Mutations in a minibinder against a Chitinophaga ECF sigma-70 factor

The target is an ECF-subfamily RNA polymerase sigma-70 factor from Chitinophaga, possibly a single domain of it: MAANIYIEHEAVYLRRIANGDHLAFEVVFRYYRDKVFNIAYKLTGSREMADDIVQDIFLQVWLKRSIMADVQHFKAYLFTLSRNYIARYIKRNARLIFTQASENDGVPEEAADRLLQEKEYAGILQQAIARLPAQQAEVYRLSKQEGLKREEVAGIMGISPETVKAHLALAMRSIRAYCMMRLGIPVLVYLLIS

The starting design is an 82-residue minibinder: DLEEYMELQRLLEEMNRMAVEIVKLTDDPEIREELFDLAIDAFFLKDYEAFTGEPLTEEEKKEVRELHKKHKELLEKVKKEQ

Computed backbone of the complex, before any changes:
Amino acid sequence: MAANIYIEHEAVYLRRIANGDHLAFEVVFRYYRDKVFNIAYKLTGSREMADDIVQDIFLQVWLKRSIMADVQHFKAYLFTLSRNYIARYIKRNARLIFTQASENDGVPEEAADRLLQEKEYAGILQQAIARLPAQQAEVYRLSKQEGLKREEVAGIMGISPETVKAHLALAMRSIRAYCMMRLGIPVLVYLLIS
Amino acid sequence: DLEEYMELQRLLEEMNRMAVEIVKLTDDPEIREELFDLAIDAFFLKDYEAFTGEPLTEEEKKEVRELHKKHKELLEKVKKEQ
Repeated sequence: MAANIYIEHEAVYLRRIANGDHLAFEVVFRYYRDKVFNIAYKLTGSREMADDIVQDIFLQVWLKRSIMADVQHFKAYLFTLSRNYIARYIKRNARLIFTQASENDGVPEEAADRLLQEKEYAGILQQAIARLPAQQAEVYRLSKQEGLKREEVAGIMGISPETVKAHLALAMRSIRAYCMMRLGIPVLVYLLIS
Repeated sequence: DLEEYMELQRLLEEMNRMAVEIVKLTDDPEIREELFDLAIDAFFLKDYEAFTGEPLTEEEKKEVRELHKKHKELLEKVKKEQ
């Protein structure tokens, strides 16, 4: 109801905001809040971070209120402002976002649900390993799954430790990329923490 | 136009595939930073209709095509540095 009235009168609300009208600002905030929240939540996986992002973005709108009367396409203005702010936020907070996504992603309420979730992740990891060239898969298995040191892996496989290092690096890149595609982790977060 | 809509969706999907390929080819932090800037723009364009309630404007359609070109150029640059 209020949303339909706002869209017909957006320019009036923007001029009122430019003149310091807190009530007009609240109308604009409530109309767009969920749109900004949804994007922020998709990228952070955190309601708390998404709320902080929304609050900070709209604080910037208020602080720049003097130019709002000149904004002809507020959706476009807010879209650009949100993109720029969220990009900076993700860069500053990439490790925290990734850590929270790992801890909160699919954690079941019950032990049985948690075990099922872990089985699904293990299946995706096994698919990633199965797609590797044989020597890369063997290096990954010995190094990461069995915890052997580089020199031990080299001895077992009859290759140099330098070759073990190269194979492991390639295996890890391939595994991470495959898991990112299958698990839906935003490529943005992956790029910043890898 | 339906053909244009389908082309834009294909370009958006191709950008994601190119980003994954770049990640497989290099760990160079300068390349990863450039890819991040491209990918954030592509992400927001993918979500444009959800955000605005409206289809892509002609300006956003041009941006999709330009971003696709930039992803392709970055991938080719990375392949040449192999």

The largely helical site spans target residues 32–43, 75–91 and 176–194, and mixes hydrophobic side chains with lysines and arginines. The binder meets it mainly through helix 2, with further contacts from helix 1 and the loops. All structures and binding effects described here are computed predictions, and none is an experimental measurement. Each round mutates the running best, initially the starting design, and is compared with it.

Round 1. E33Q and L35M alter binder helix 2, where E33 forms a salt bridge with target K91 and L35 packs against target L191. The pair is predicted to impair binding and is dropped. M35 keeps its contact, but Q33 only grazes K91. The lost charge pair is a plausible cause, although the methionine may contribute.

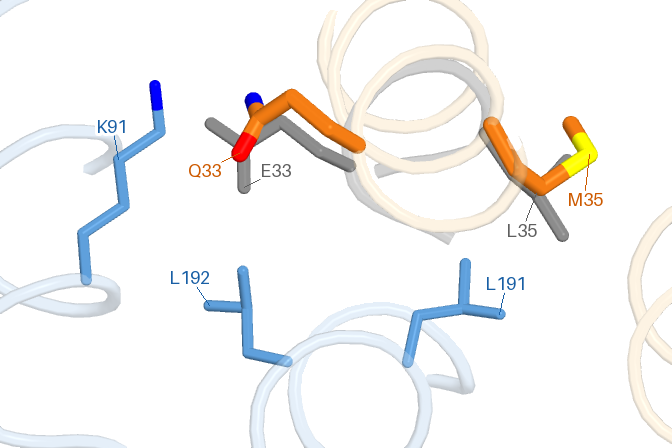
Binder mutations L35M and E33Q with target K91, L191 and L192, showing old side chains in gray, new ones in orange and target residues in blue. Throughout, dashed lines are the polar contacts of just the one model drawn; some don't hold up in repeat predictions, and the text doesn't count them.

Round 2. D41V and E54K replace two acidic binder residues: D41 in helix 2 pairs with target R83, and E54 in a loop pairs with target K75. Predicted affinity is lower, and neither is kept. V41 still rests against R83, while K54 has no stable partner. Binder E63 gains a salt bridge with R83, apparently too little to offset the loss of two others.

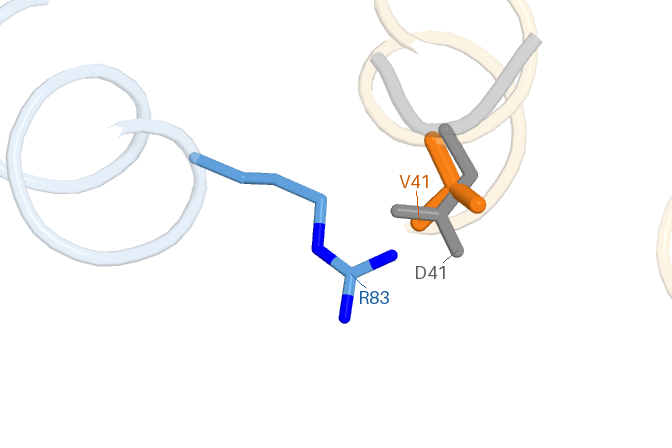
Binder mutation D41V beside target R83.

Round 3. L45Q puts a polar amide in helix 2, in place of a leucine that only brushes target F79. It is predicted to be strongly deleterious and is discarded. The variant has no reliably modelled binding position. So slight a contact does not explain the result; the leucine may instead support the binder's own fold.

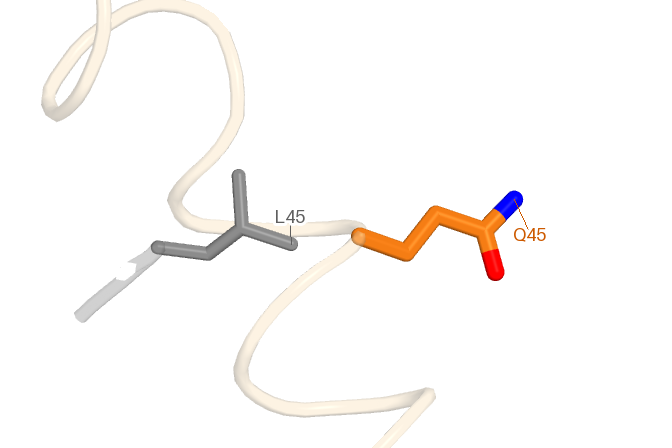
Binder mutation L45Q laid onto the earlier design's pose, with no target residue near enough to draw.

Round 4. F44L shrinks a helix 2 side chain that lies against target I39, F79, S82, R83 and I86. Predicted affinity is much lower, so F44 stays. The variant cannot be placed on the target with confidence. Leucine is also hydrophobic, which suggests that this pocket needs the size and flat shape of the ring.

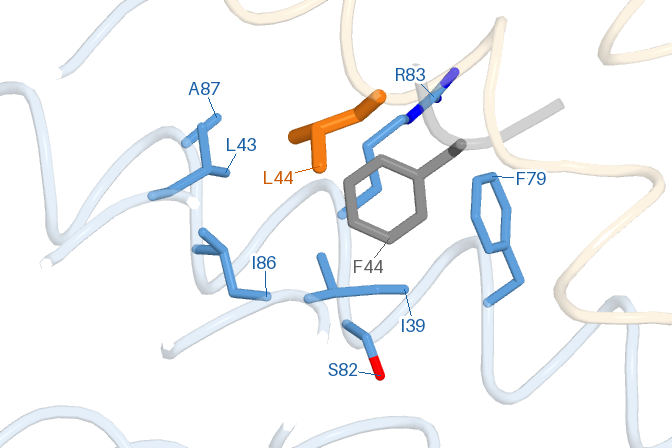
Binder mutation F44L among target I39, L43, F79, S82, R83, I86 and A87.

Round 5. V20L and L35F enlarge two hydrophobic binder residues, V20 in helix 1 against target M181 and L35 against target L191. Together they are predicted to be neutral, and the running best is unchanged. The binder shifts, with L20 meeting target L188 and F35 just reaching target L192. Binder E33 gains packing with target K91, but binder V23 and F36 lose target Y190 and L188, respectively. The extra bulk seems merely to trade contacts.

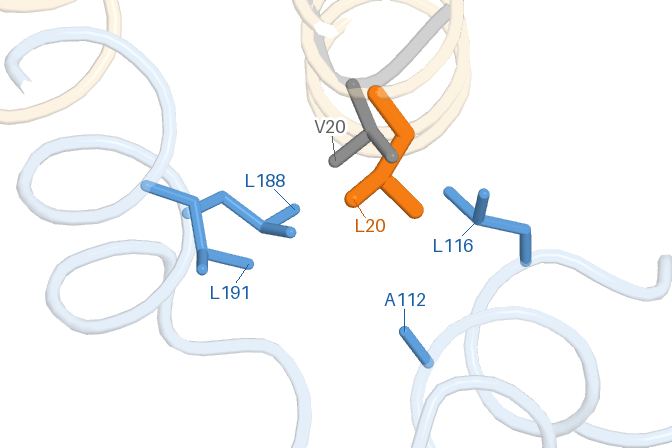
Binder mutation V20L with target A112, L116, L188 and L191, the old binder laid onto the new pose.

Round 6. R32F and E54M remove two binder charges: R32 in helix 2 touches target S194, and E54 pairs with target K75. The combination is predicted to be harmless but offers no gain and is not adopted. In a shifted pose, F32 lies against target R176 and L191, and M54 against target H73. Binder V23, T26 and D27 make new polar contacts with R176, which may balance the lost salt bridge and the packing lost at binder V23 and L35.

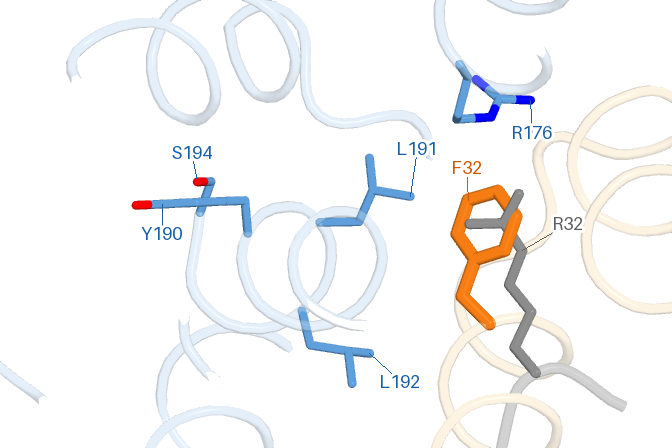
Binder mutation R32F with target R176, Y190, L191, L192 and S194.

Round 7. L35K introduces a positive charge where the binder's leucine meets target L191. This is predicted to impair binding severely, and the leucine is retained. No dependable pose emerges. A likely reason is the cost of taking a charged amine out of water and placing it beside hydrophobic residues.

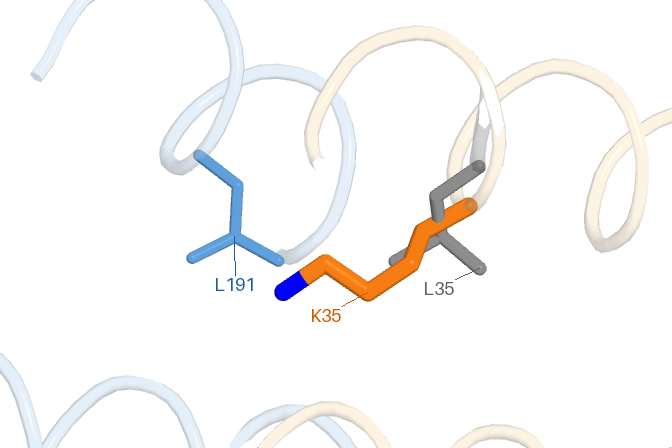
Binder mutation L35K beside target L191.

Round 8. M15S changes a helix 1 residue with no lasting target contact, and R32K changes the one touching target S194. Predicted affinity is about the same, so the starting design remains the running best. S15 also lacks a partner, while K32 packs against target L191 and hydrogen-bonds to the S194 backbone. These contacts may be worth little, or the serine may mask a benefit.

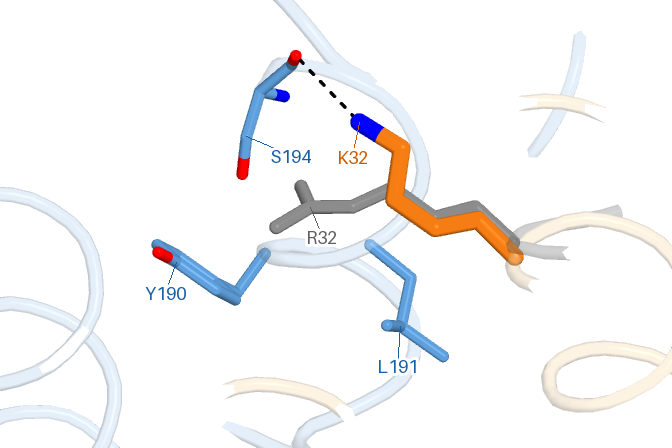
Binder mutation R32K with target Y190, L191 and S194.

Round 9. D37L and Y48L place leucines in helix 2, where D37 forms a salt bridge with target K91 and Y48 rests on target F79. The pair is predicted to be harmful and is set aside. L48 still meets F79, but L37 finds no steady partner. The pose moves: binder V23 trades target Y190 for R176 and A177, and binder R32 approaches the like-charged R176. The lost salt bridge, smaller side chain at 48 and repulsion could each contribute.

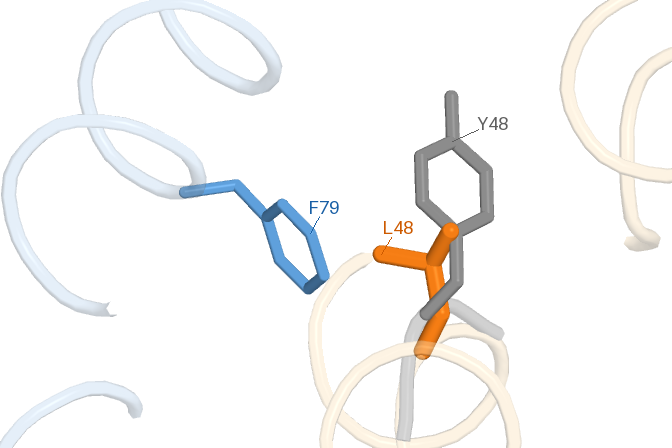
Binder mutation Y48L beside target F79.

Round 10. E33Y and F43L replace the binder glutamate paired with target K91 and a helix 2 ring lying against target K42 and L43. Predicted affinity falls, and both are left behind. The binder repositions, with Y33 on target L192 and binder L43 on target L43 and I185. Binder R32 and E63 gain polar contacts, while binder V23 and L35 lose packing. As in round 1, losing E33 is a possible cause, but neither round isolates it.

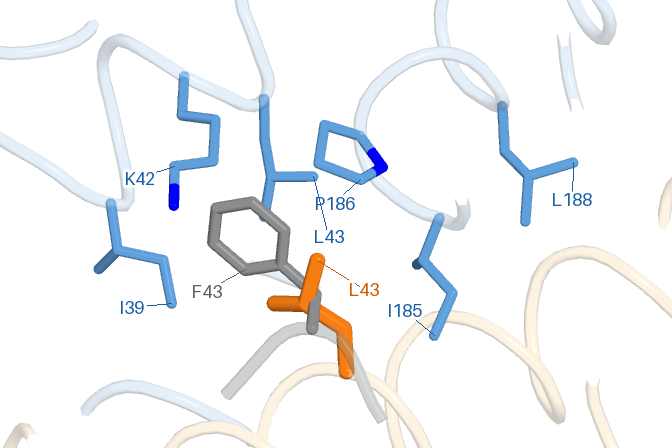
Binder mutation F43L with target I39, K42, L43, I185, P186 and L188.

Round 11. A39V adds two methyl groups to a helix 2 alanine that scarcely reaches target L188. It is predicted to be beneficial, and the variant becomes the running best. V39 now packs against L188, probably filling space that alanine leaves open. The gain comes even though binder V23 loses target Y190 and binder L35 loses target L191.

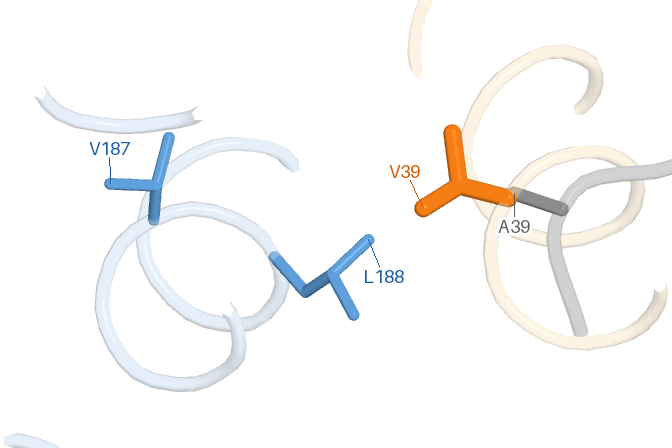
Binder mutation A39V beside target V187 and L188.

Round 12. R32E and L35Y are made on the A39V design, in which binder R32 hydrogen-bonds to the backbone of target S194 and L35 has no persistent target contact. The pair is predicted to be strongly deleterious and is not carried forward. In the altered pose, E32 pairs with target R176, Y35 meets target Y190, and binder V20, V23 and F36 add packing. These gains do not explain the decline. The charge reversal or the tyrosine's polar hydroxyl may be poorly accommodated.

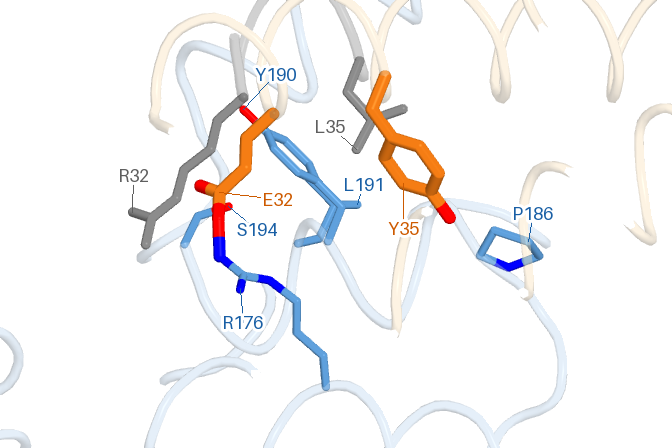
Binder mutations R32E and L35Y with target R176, P186, Y190, L191 and S194.

Round 13. D47A removes the helix 2 carboxylate that pairs with target K42. The mutation is predicted to be neutral, and the running best keeps D47. A47 makes only glancing contact with target I39 and F79, and binder R32 loses its hydrogen bond to target S194. The salt bridge appears dispensable, perhaps because water competes for it or because alanine's preference for helices compensates.

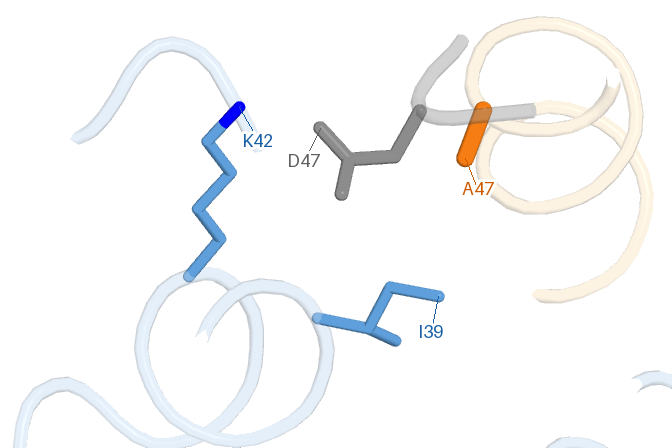
Binder mutation D47A beside target I39 and K42.

Round 14. F36W enlarges a helix 2 ring nestled against target A87, I90, K91 and L192. Predicted affinity drops sharply, so the phenylalanine stays. W36 keeps the first three contacts but exchanges L192 for target I193. With so similar a set of neighbours, the likely problem is that the larger indole fits the pocket poorly.

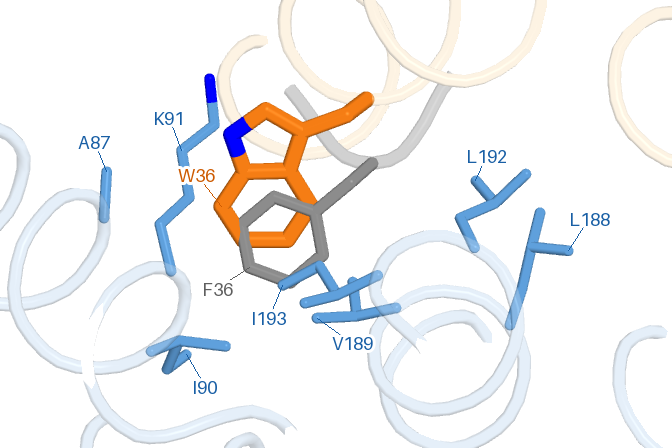
Binder mutation F36W among target A87, I90, K91, L188, V189, L192 and I193.

Round 15. R32K and F43V change the binder arginine bonded to the target S194 backbone and the ring against target K42 and L43. The pair is predicted to improve binding, and both join A39V in the running best. K32 hydrogen-bonds to the backbone of target L191 and S194 and packs against L192, while V43 meets target L43 and I185. Binder V23 and D47 gain packing with target L191 and K42, respectively, and binder D37 pairs with target R83. The smaller valine may let the helix settle more closely. However, round 8 tests R32K with a different partner and without A39V, so neither mutation can be credited alone.

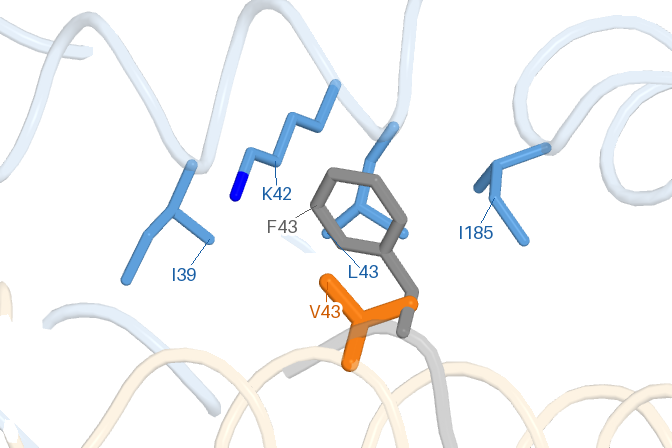
Binder mutation F43V with target I39, K42, L43 and I185.

The overall best design carries R32K, A39V and F43V. Its interface is confidently modelled, and its predicted affinity is much higher than that of the starting design.

Final sequence: DLEEYMELQRLLEEMNRMAVEIVKLTDDPEIKEELFDLVIDAVFLKDYEAFTGEPLTEEEKKEVRELHKKHKELLEKVKKEQ

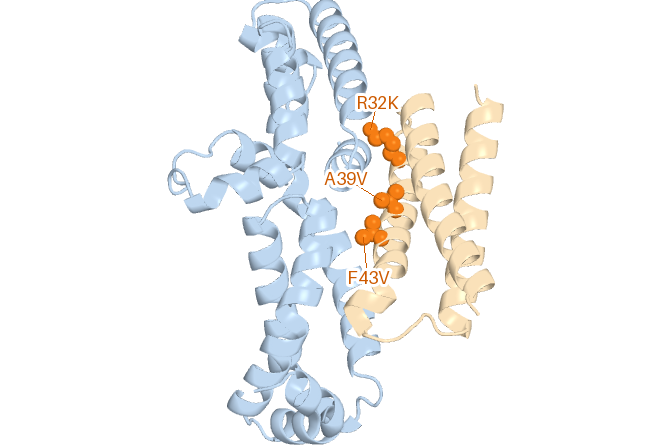
The final complex, with the target in pale blue, the binder in pale orange and side chains that differ from the start as orange spheres.

For this target, the predictions favor a hydrophobic face on binder helix 2, anchored by phenylalanines at 36 and 44. Binder F36 fits against target A87, I90, K91 and L192, and F44 against target I39, F79 and I86. Binder I40, Y48 and F51 extend this face, although none is tested alone. Valine is favored at binder position 39, against target L188, as is the combination of valine at 43 with a lysine at 32 that reaches the target backbone.

Around this face, the predictions tend to favor keeping acidic binder residues at 33, 37, 41 and 54, near target K91, R83 and K75. That evidence comes only from paired mutations; E54 is replaced without net predicted loss in one pair, and D47 appears optional. The changes to avoid are tryptophan at 36, leucine at 44, lysine at 35, glutamine at 45, and glutamate at 32 combined with tyrosine at 35.